Scientist: A lone lysine on a helix is the only charged side chain in this site, which otherwise consists of strands and loops. The target is a DUF503 domain-containing protein from Bacillales, and the binder is a nanobody, numbered sequentially rather than by an antibody scheme.

The target sequence is: MIVYVEVEYQIPDAHSLKEKRAVLQRMITRTKQKFNVSIAEIDHQNVWQRTRLALAVVSSSKPSAEREINNALHFLQSNPAWEQLEVWRDYF

The starting nanobody is: QVQLQESGGGLVQAGGSLRLSCVASGRIDSNNIMVWFRQAPGKERKFVAAITSGGTNYAESVKGRFTISRDNAKNTVHLQMNSLKPEDTAVYYCHSFNIGTVEQYWGKGTQVTVSS

Predicted structure:
Amino acid sequence: MIVYVEVEYQIPDAHSLKEKRAVLQRMITRTKQKFNVSIAEIDHQNVWQRTRLALAVVSSSKPSAEREINNALHFLQSNPAWEQLEVWRDYF
Amino acid sequence: QVQLQESGGGLVQAGGSLRLSCVASGRIDSNNIMVWFRQAPGKERKFVAAITSGGTNYAESVKGRFTISRDNAKNTVHLQMNSLKPEDTAVYYCHSFNIGTVEQYWGKGTQVTVSS
């Protein structure tokens, strides 16, 4: 099964695409290194102060997949440079 | 838009090896999660292995025996299956999930039969 999450963040102190990309790339890279998840920016690529990320985990065990994706989300939420606007979860 | 074609299945004796391939007709990139599933006769389709941008994951029953890999230049995913057991007998399906678009595709499957 696949546990799928979309999460949207506001980055209030980003005043250029360069500043946004620095925050975003750091967090995406760290997330890939720490967790066995797929992660990518899927919307707001040209908006300085917003990003929408998708995360996915594939596992034979729903509880195991949910633990991994929740741990990744918790790590993403620890970033002081952004604030969570919404999160959406689905299963495939 | 994306078609998946599996190959490499067949009949093998227990303890033997097979290498499955899945070729995609469209682009597969870091946003594509590639998965192998299998279905034994009269059973539910079960997860075998996955490869994502963050790494690989395996069902417990195949850990240490099977290895998933991908070759993005050839749009191909492989499943190396070693130390095969009769309980590995199934139709093996390739599956693609794109996290950017939520699009999903399935191959038609390839039969693997492991004789005792």

Colleague: All the structures and binding outcomes here are predicted, not measured.

Scientist: What comes of N to S at position 57, in CDR2?

Colleague: Predicted affinity is higher, and this becomes the current lead. Both residues hydrogen bond to the backbone of target V58, while elsewhere binder I99 loses its packing against target Y4. The smaller serine may fit more easily, but the contacts don't explain the gain.

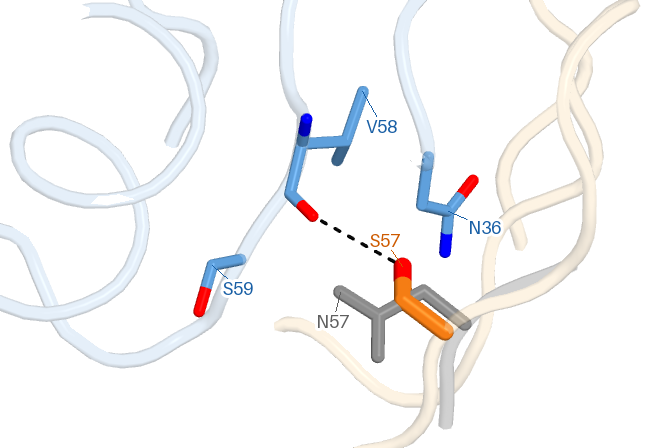
N to S at position 57 near target N36, V58 and S59, with the old side chain gray, the new one orange and target residues blue. Throughout, dashed lines are the polar contacts of just the one model drawn; the discussion ignores those that don't recur across predictions.

Scientist: And G to N at position 54, in the same loop?

Colleague: That is predicted to be helpful, and it is kept. Glycine makes a backbone-to-backbone hydrogen bond with target V37. Asparagine bonds to the backbone of target K32, F35 and V37 and rests against K32. Its amide can both donate and accept hydrogen bonds, which probably suits this exposed main chain.

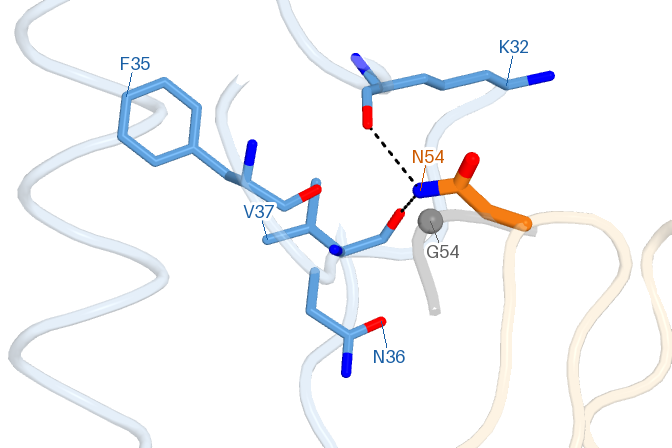
G to N at position 54, with target K32, F35, N36 and V37.

Scientist: What about V to L at position 35, in CDR1?

Colleague: The predicted effect is positive, so leucine joins the current lead. Valine touches target V58, whereas the longer leucine also reaches target I2, apparently covering more of this hydrophobic patch.

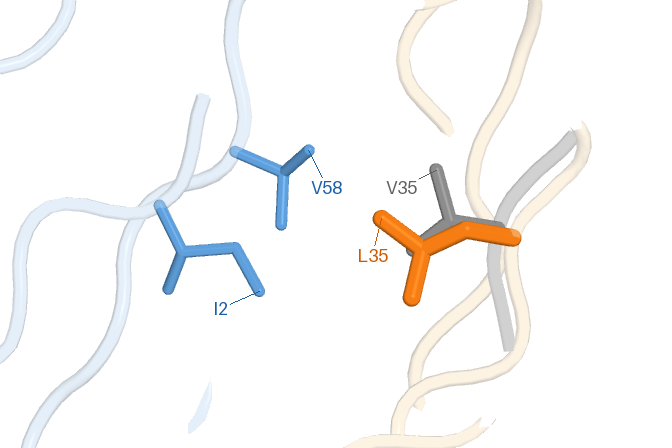
V to L at position 35, beside target I2 and V58.

Scientist: How does S to R at position 57 fare?

Colleague: Predicted affinity is far lower, and serine stays. Where serine bonds to the backbone of target V58, the arginine variant cannot be placed reliably on the target. A long, charged side chain may simply not fit there.

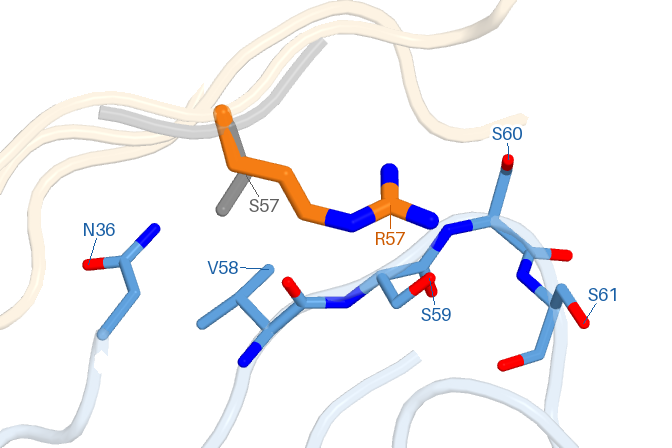
S to R at position 57, overlaid on the earlier pose near target N36, V58, S59 and S60.

Scientist: In CDR3, what does V to F at position 102 do?

Colleague: It is predicted to be very harmful. Valine lies against target Y4 and F92, but with phenylalanine no dependable binding arrangement emerges. Aromatic neighbors don't guarantee room for another ring, and crowding is a plausible cause.

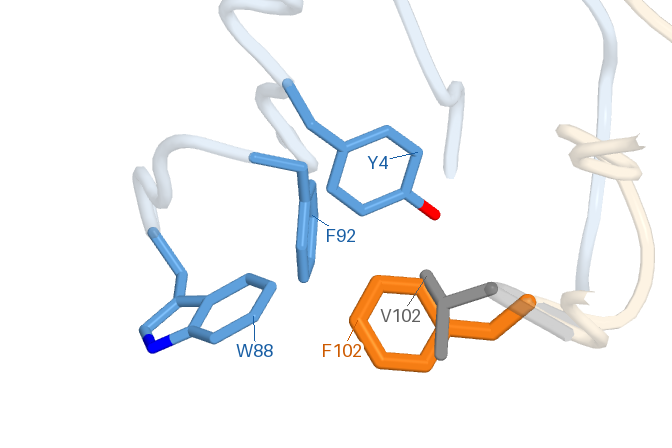
V to F at position 102, with target Y4, W88 and F92.

Scientist: Take N to Y at position 54.

Colleague: The predicted effect is strongly negative. Asparagine's bonds to the target backbone vanish and the binder shifts, putting tyrosine against target M1, I2 and F92. Binder I99 gains target A56, but binder I33, L35 and F47 lose target S38, V58 and S59, respectively. The ring seems unable to occupy asparagine's niche.

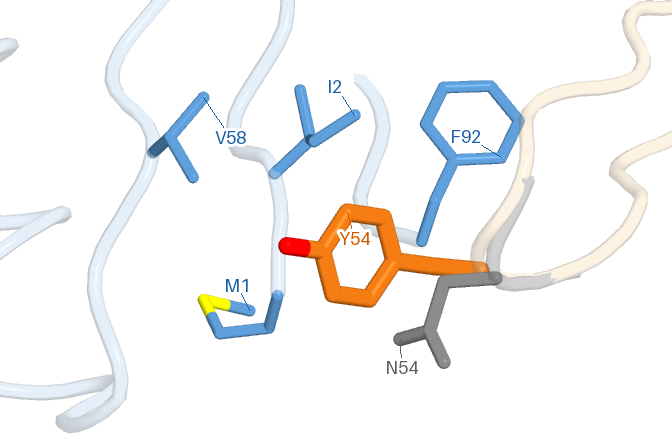
N to Y at position 54, with the old binder overlaid on the new pose near target M1, I2, V58 and F92.

Scientist: What happens with I to A at position 99, in CDR3?

Colleague: Predicted affinity is much lower. Isoleucine makes a backbone hydrogen bond to target Y4 and nestles against target S38, I39 and A40. The alanine variant has no trustworthy placement, suggesting that a methyl group is too little to seat the loop on these strands.

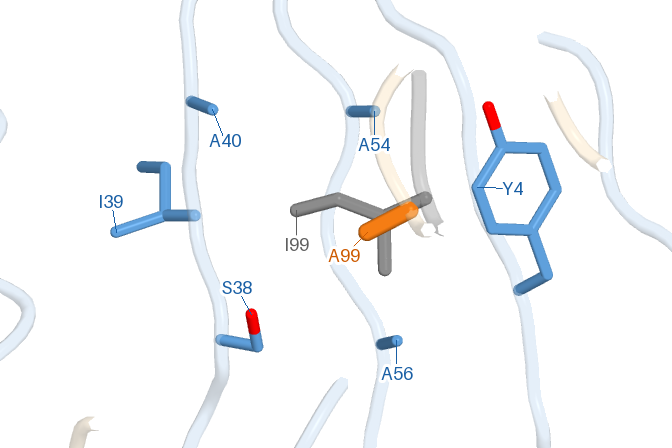
I to A at position 99, among target Y4, S38, I39 and A40.

Scientist: And the round with S to N at position 57?

Colleague: This reversal is predicted to be harmful, so the current lead keeps serine. Either residue bonds to the backbone of target V58, leaving the difference unexplained, but the preference matches the first round even with binder N54 and L35 present.

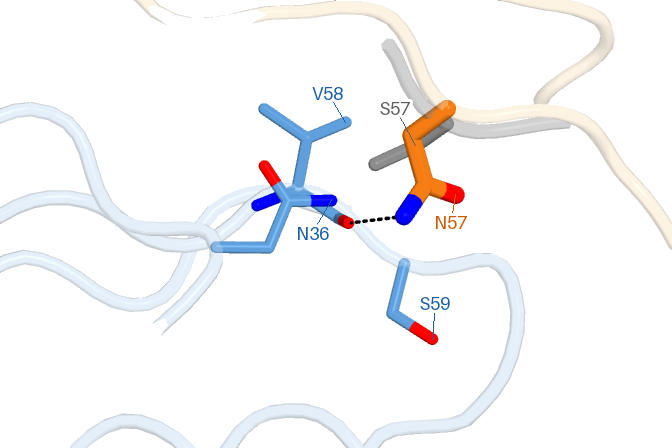
S to N at position 57, beside target N36, V58 and S59.

Scientist: What of G to A at position 55, in CDR2?

Colleague: The predicted effect is large and negative. Both residues only graze target N36, but the neighboring binder N54 loses its bond to the backbone of target F35. Glycine allows backbone angles that alanine disfavors, and the loop may need them to position N54.

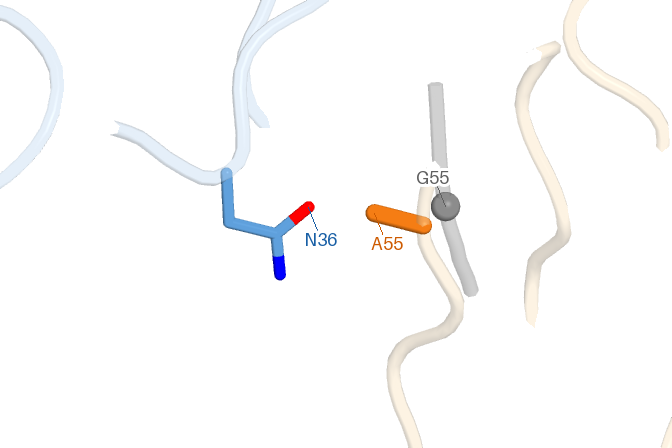
G to A at position 55, next to target N36.

Scientist: How about A to Y at position 59, farther along CDR2?

Colleague: Predicted affinity is lower, and alanine remains. It hardly reaches target S60, while tyrosine leans against that loop residue. Added contact is not necessarily favorable, though the contacts don't reveal the cost here.

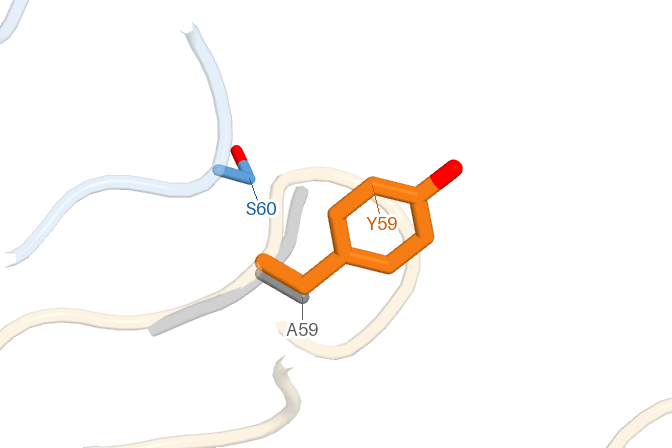
A to Y at position 59, next to target S60.

Scientist: What does N to Q at position 54 give?

Colleague: Much lower predicted affinity. Glutamine still touches target K32 but lacks the bonds to the backbone of K32, F35 and V37, and binder T52 parts from target S38. The amide is the same, so the extra methylene probably carries it out of position.

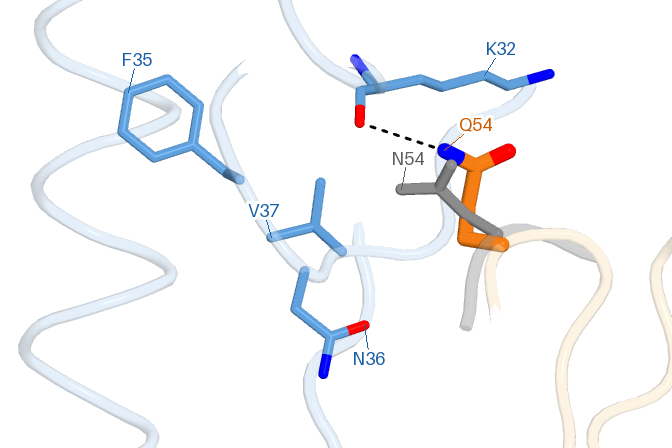
N to Q at position 54, with target K32, F35, N36 and V37.

Scientist: And S to D at position 53, also in CDR2?

Colleague: This substitution is predicted to be helpful and enters the current lead. Serine scarcely meets target K32, whereas aspartate forms a salt bridge with it. Pairing a carboxylate with the helix's positive lysine likely accounts for the gain.

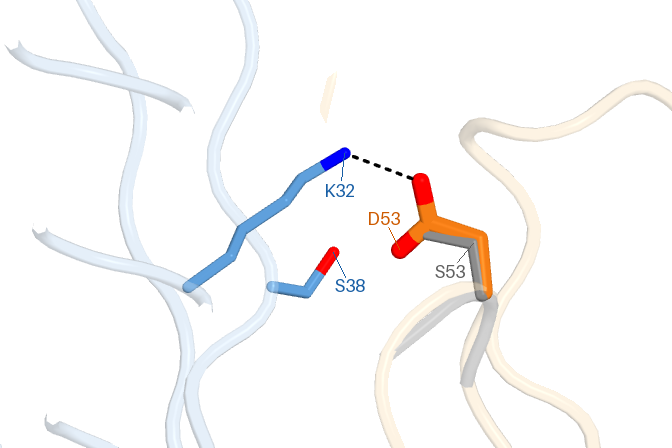
S to D at position 53, near target K32 and S38.

Scientist: Then what about D to G at position 53?

Colleague: Its predicted effect is negative, so aspartate stays. The salt bridge to target K32 disappears, and glycine makes no lasting contact in its place. That supports the idea that the charge pair contributes.

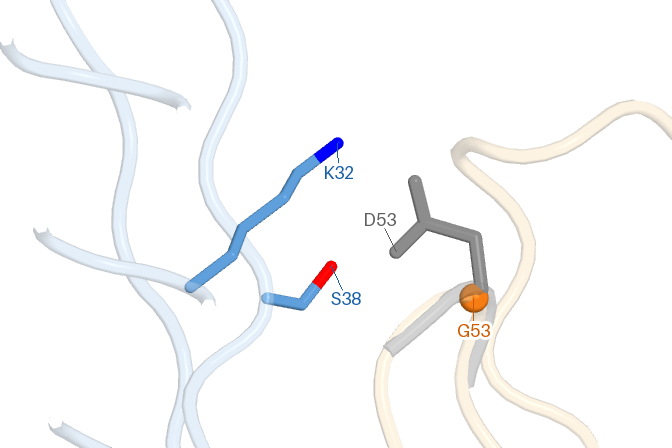
D to G at position 53, near target K32 and S38.

Scientist: How does F to L at position 97, in CDR3, turn out?

Colleague: Predicted affinity is lower. Phenylalanine spans target I2, Y4 and F92, while leucine holds I2 and F92 but misses Y4. Both are hydrophobic, so the ring's breadth or aromatic character seems to matter.

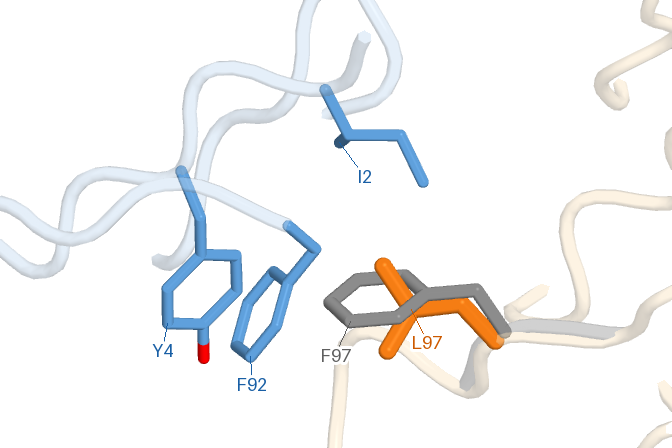
F to L at position 97, with target I2, Y4 and F92.

Scientist: Consider L to E at position 35.

Colleague: That is predicted to be severely harmful. Leucine sits against target I2 and V58, and the glutamate variant finds no convincing way to dock. Burying a negative charge against those nonpolar side chains would presumably be costly.

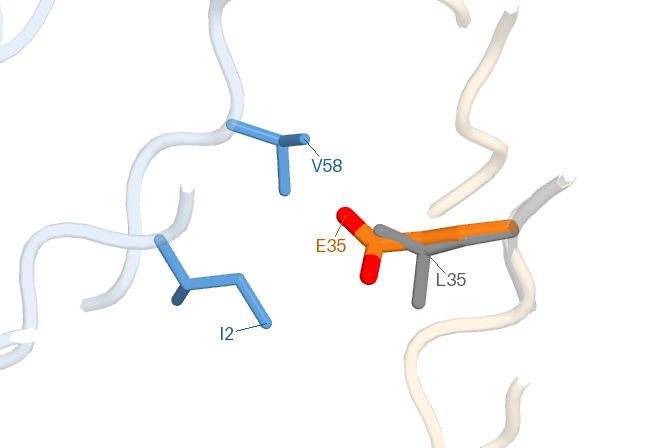
L to E at position 35, overlaid on the earlier pose beside target I2 and V58.

Scientist: What follows from N to V at position 54?

Colleague: The predicted effect is sharply negative. Valine touches target K32, N36 and V37, but its side chain cannot hydrogen bond, and asparagine's links to the target backbone are gone. Nonpolar contact appears to be a poor replacement.

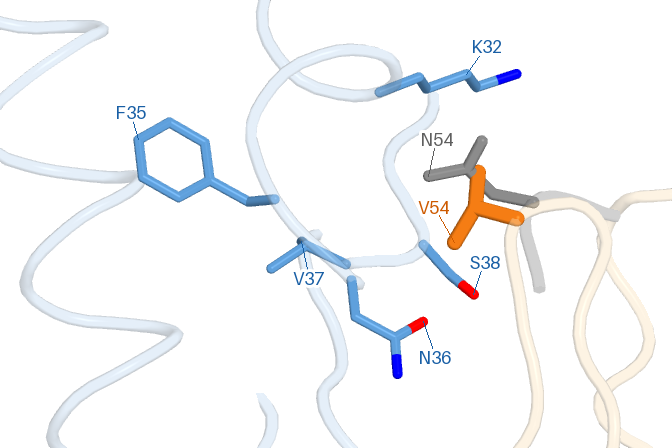
N to V at position 54, among target K32, F35, N36 and V37.

Scientist: And I to T at position 99?

Colleague: Predicted affinity is far lower. Threonine keeps the backbone bond to target Y4 and the contact with target S38, adds a hydrogen bond to S38, and trades target I39 for A54 and L55. Binder T52 also loses target S38. Together with the alanine round, this suggests the position needs isoleucine's hydrophobic bulk.

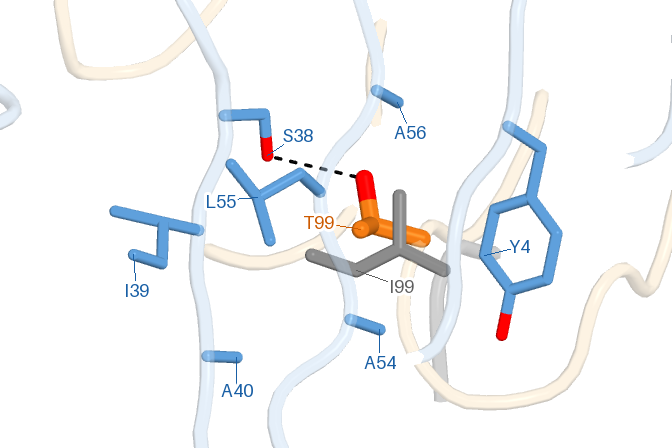
I to T at position 99, with target Y4, S38, I39, A54 and L55.

Scientist: What does N to F at position 31, in CDR1, do?

Colleague: It is predicted to be harmless, but brings no clear gain and isn't carried forward. Asparagine just brushes target A40, and phenylalanine settles against it. That contact may be too peripheral to matter.

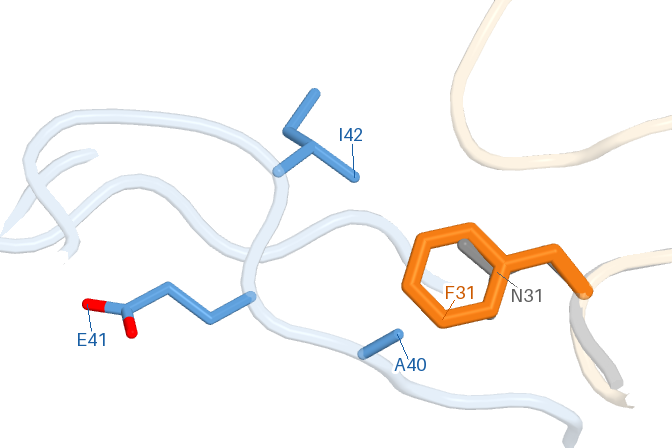
N to F at position 31, near target A40, E41 and I42.

Scientist: How about N to D at position 54?

Colleague: It is predicted to be very harmful. Aspartate still touches target K32 and forms a salt bridge with it, but the bonds to the target backbone go. Binder D53 loses its own bridge to that lysine, binder T52 leaves target S38, and binder T56 loses its backbone bond to target N36. Aspartate lacks asparagine's side-chain donor, and the adjacent acids may compete for the lysine.

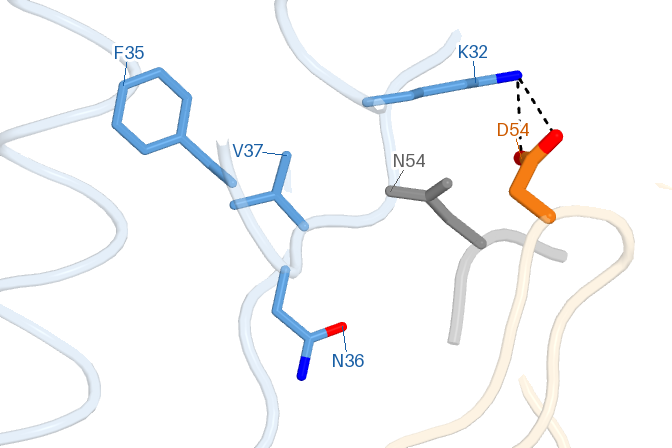
N to D at position 54, with target K32, F35, N36 and V37.

Scientist: Which design comes out best overall?

Colleague: The one combining V to L at position 35, S to D at position 53, G to N at position 54 and N to S at position 57. Its predicted affinity is far higher than the starting nanobody's, and its interface is modelled with confidence.

Its sequence is: QVQLQESGGGLVQAGGSLRLSCVASGRIDSNNIMLWFRQAPGKERKFVAAITDNGTSYAESVKGRFTISRDNAKNTVHLQMNSLKPEDTAVYYCHSFNIGTVEQYWGKGTQVTVSS

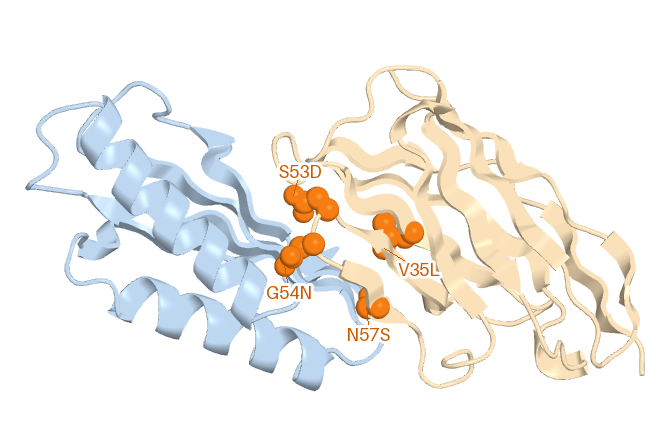
The whole final complex, with the target pale blue, the binder pale orange and side chains that differ from the start as orange spheres.

Scientist: So what does this target want from a binder?

Colleague: Around target K32 and the nearby backbone, the predictions favor precise polar contacts from CDR2. That means aspartate at binder position 53 for the salt bridge, asparagine at 54 for the bonds to the main chain, and glycine at 55, probably for loop shape. Binder T56 adds a backbone bond to target N36, and serine is preferred at 57, facing the backbone of target V58.

Across the strands, they favor well-fitted hydrophobic side chains. Binder L35 covers target I2 and V58, with binder I33, F47 and A50 also around V58. Binder F97 and V102 meet target Y4 and F92, and binder I99 lies over target S38 and I39.

They disfavor replacing binder N54, even with close relatives, putting a negative charge at 35, shrinking 97 or 99, and adding bulk at 57, 59 or 102. A new contact is generally not expected to pay when it displaces the hydrogen bonds and packing already there.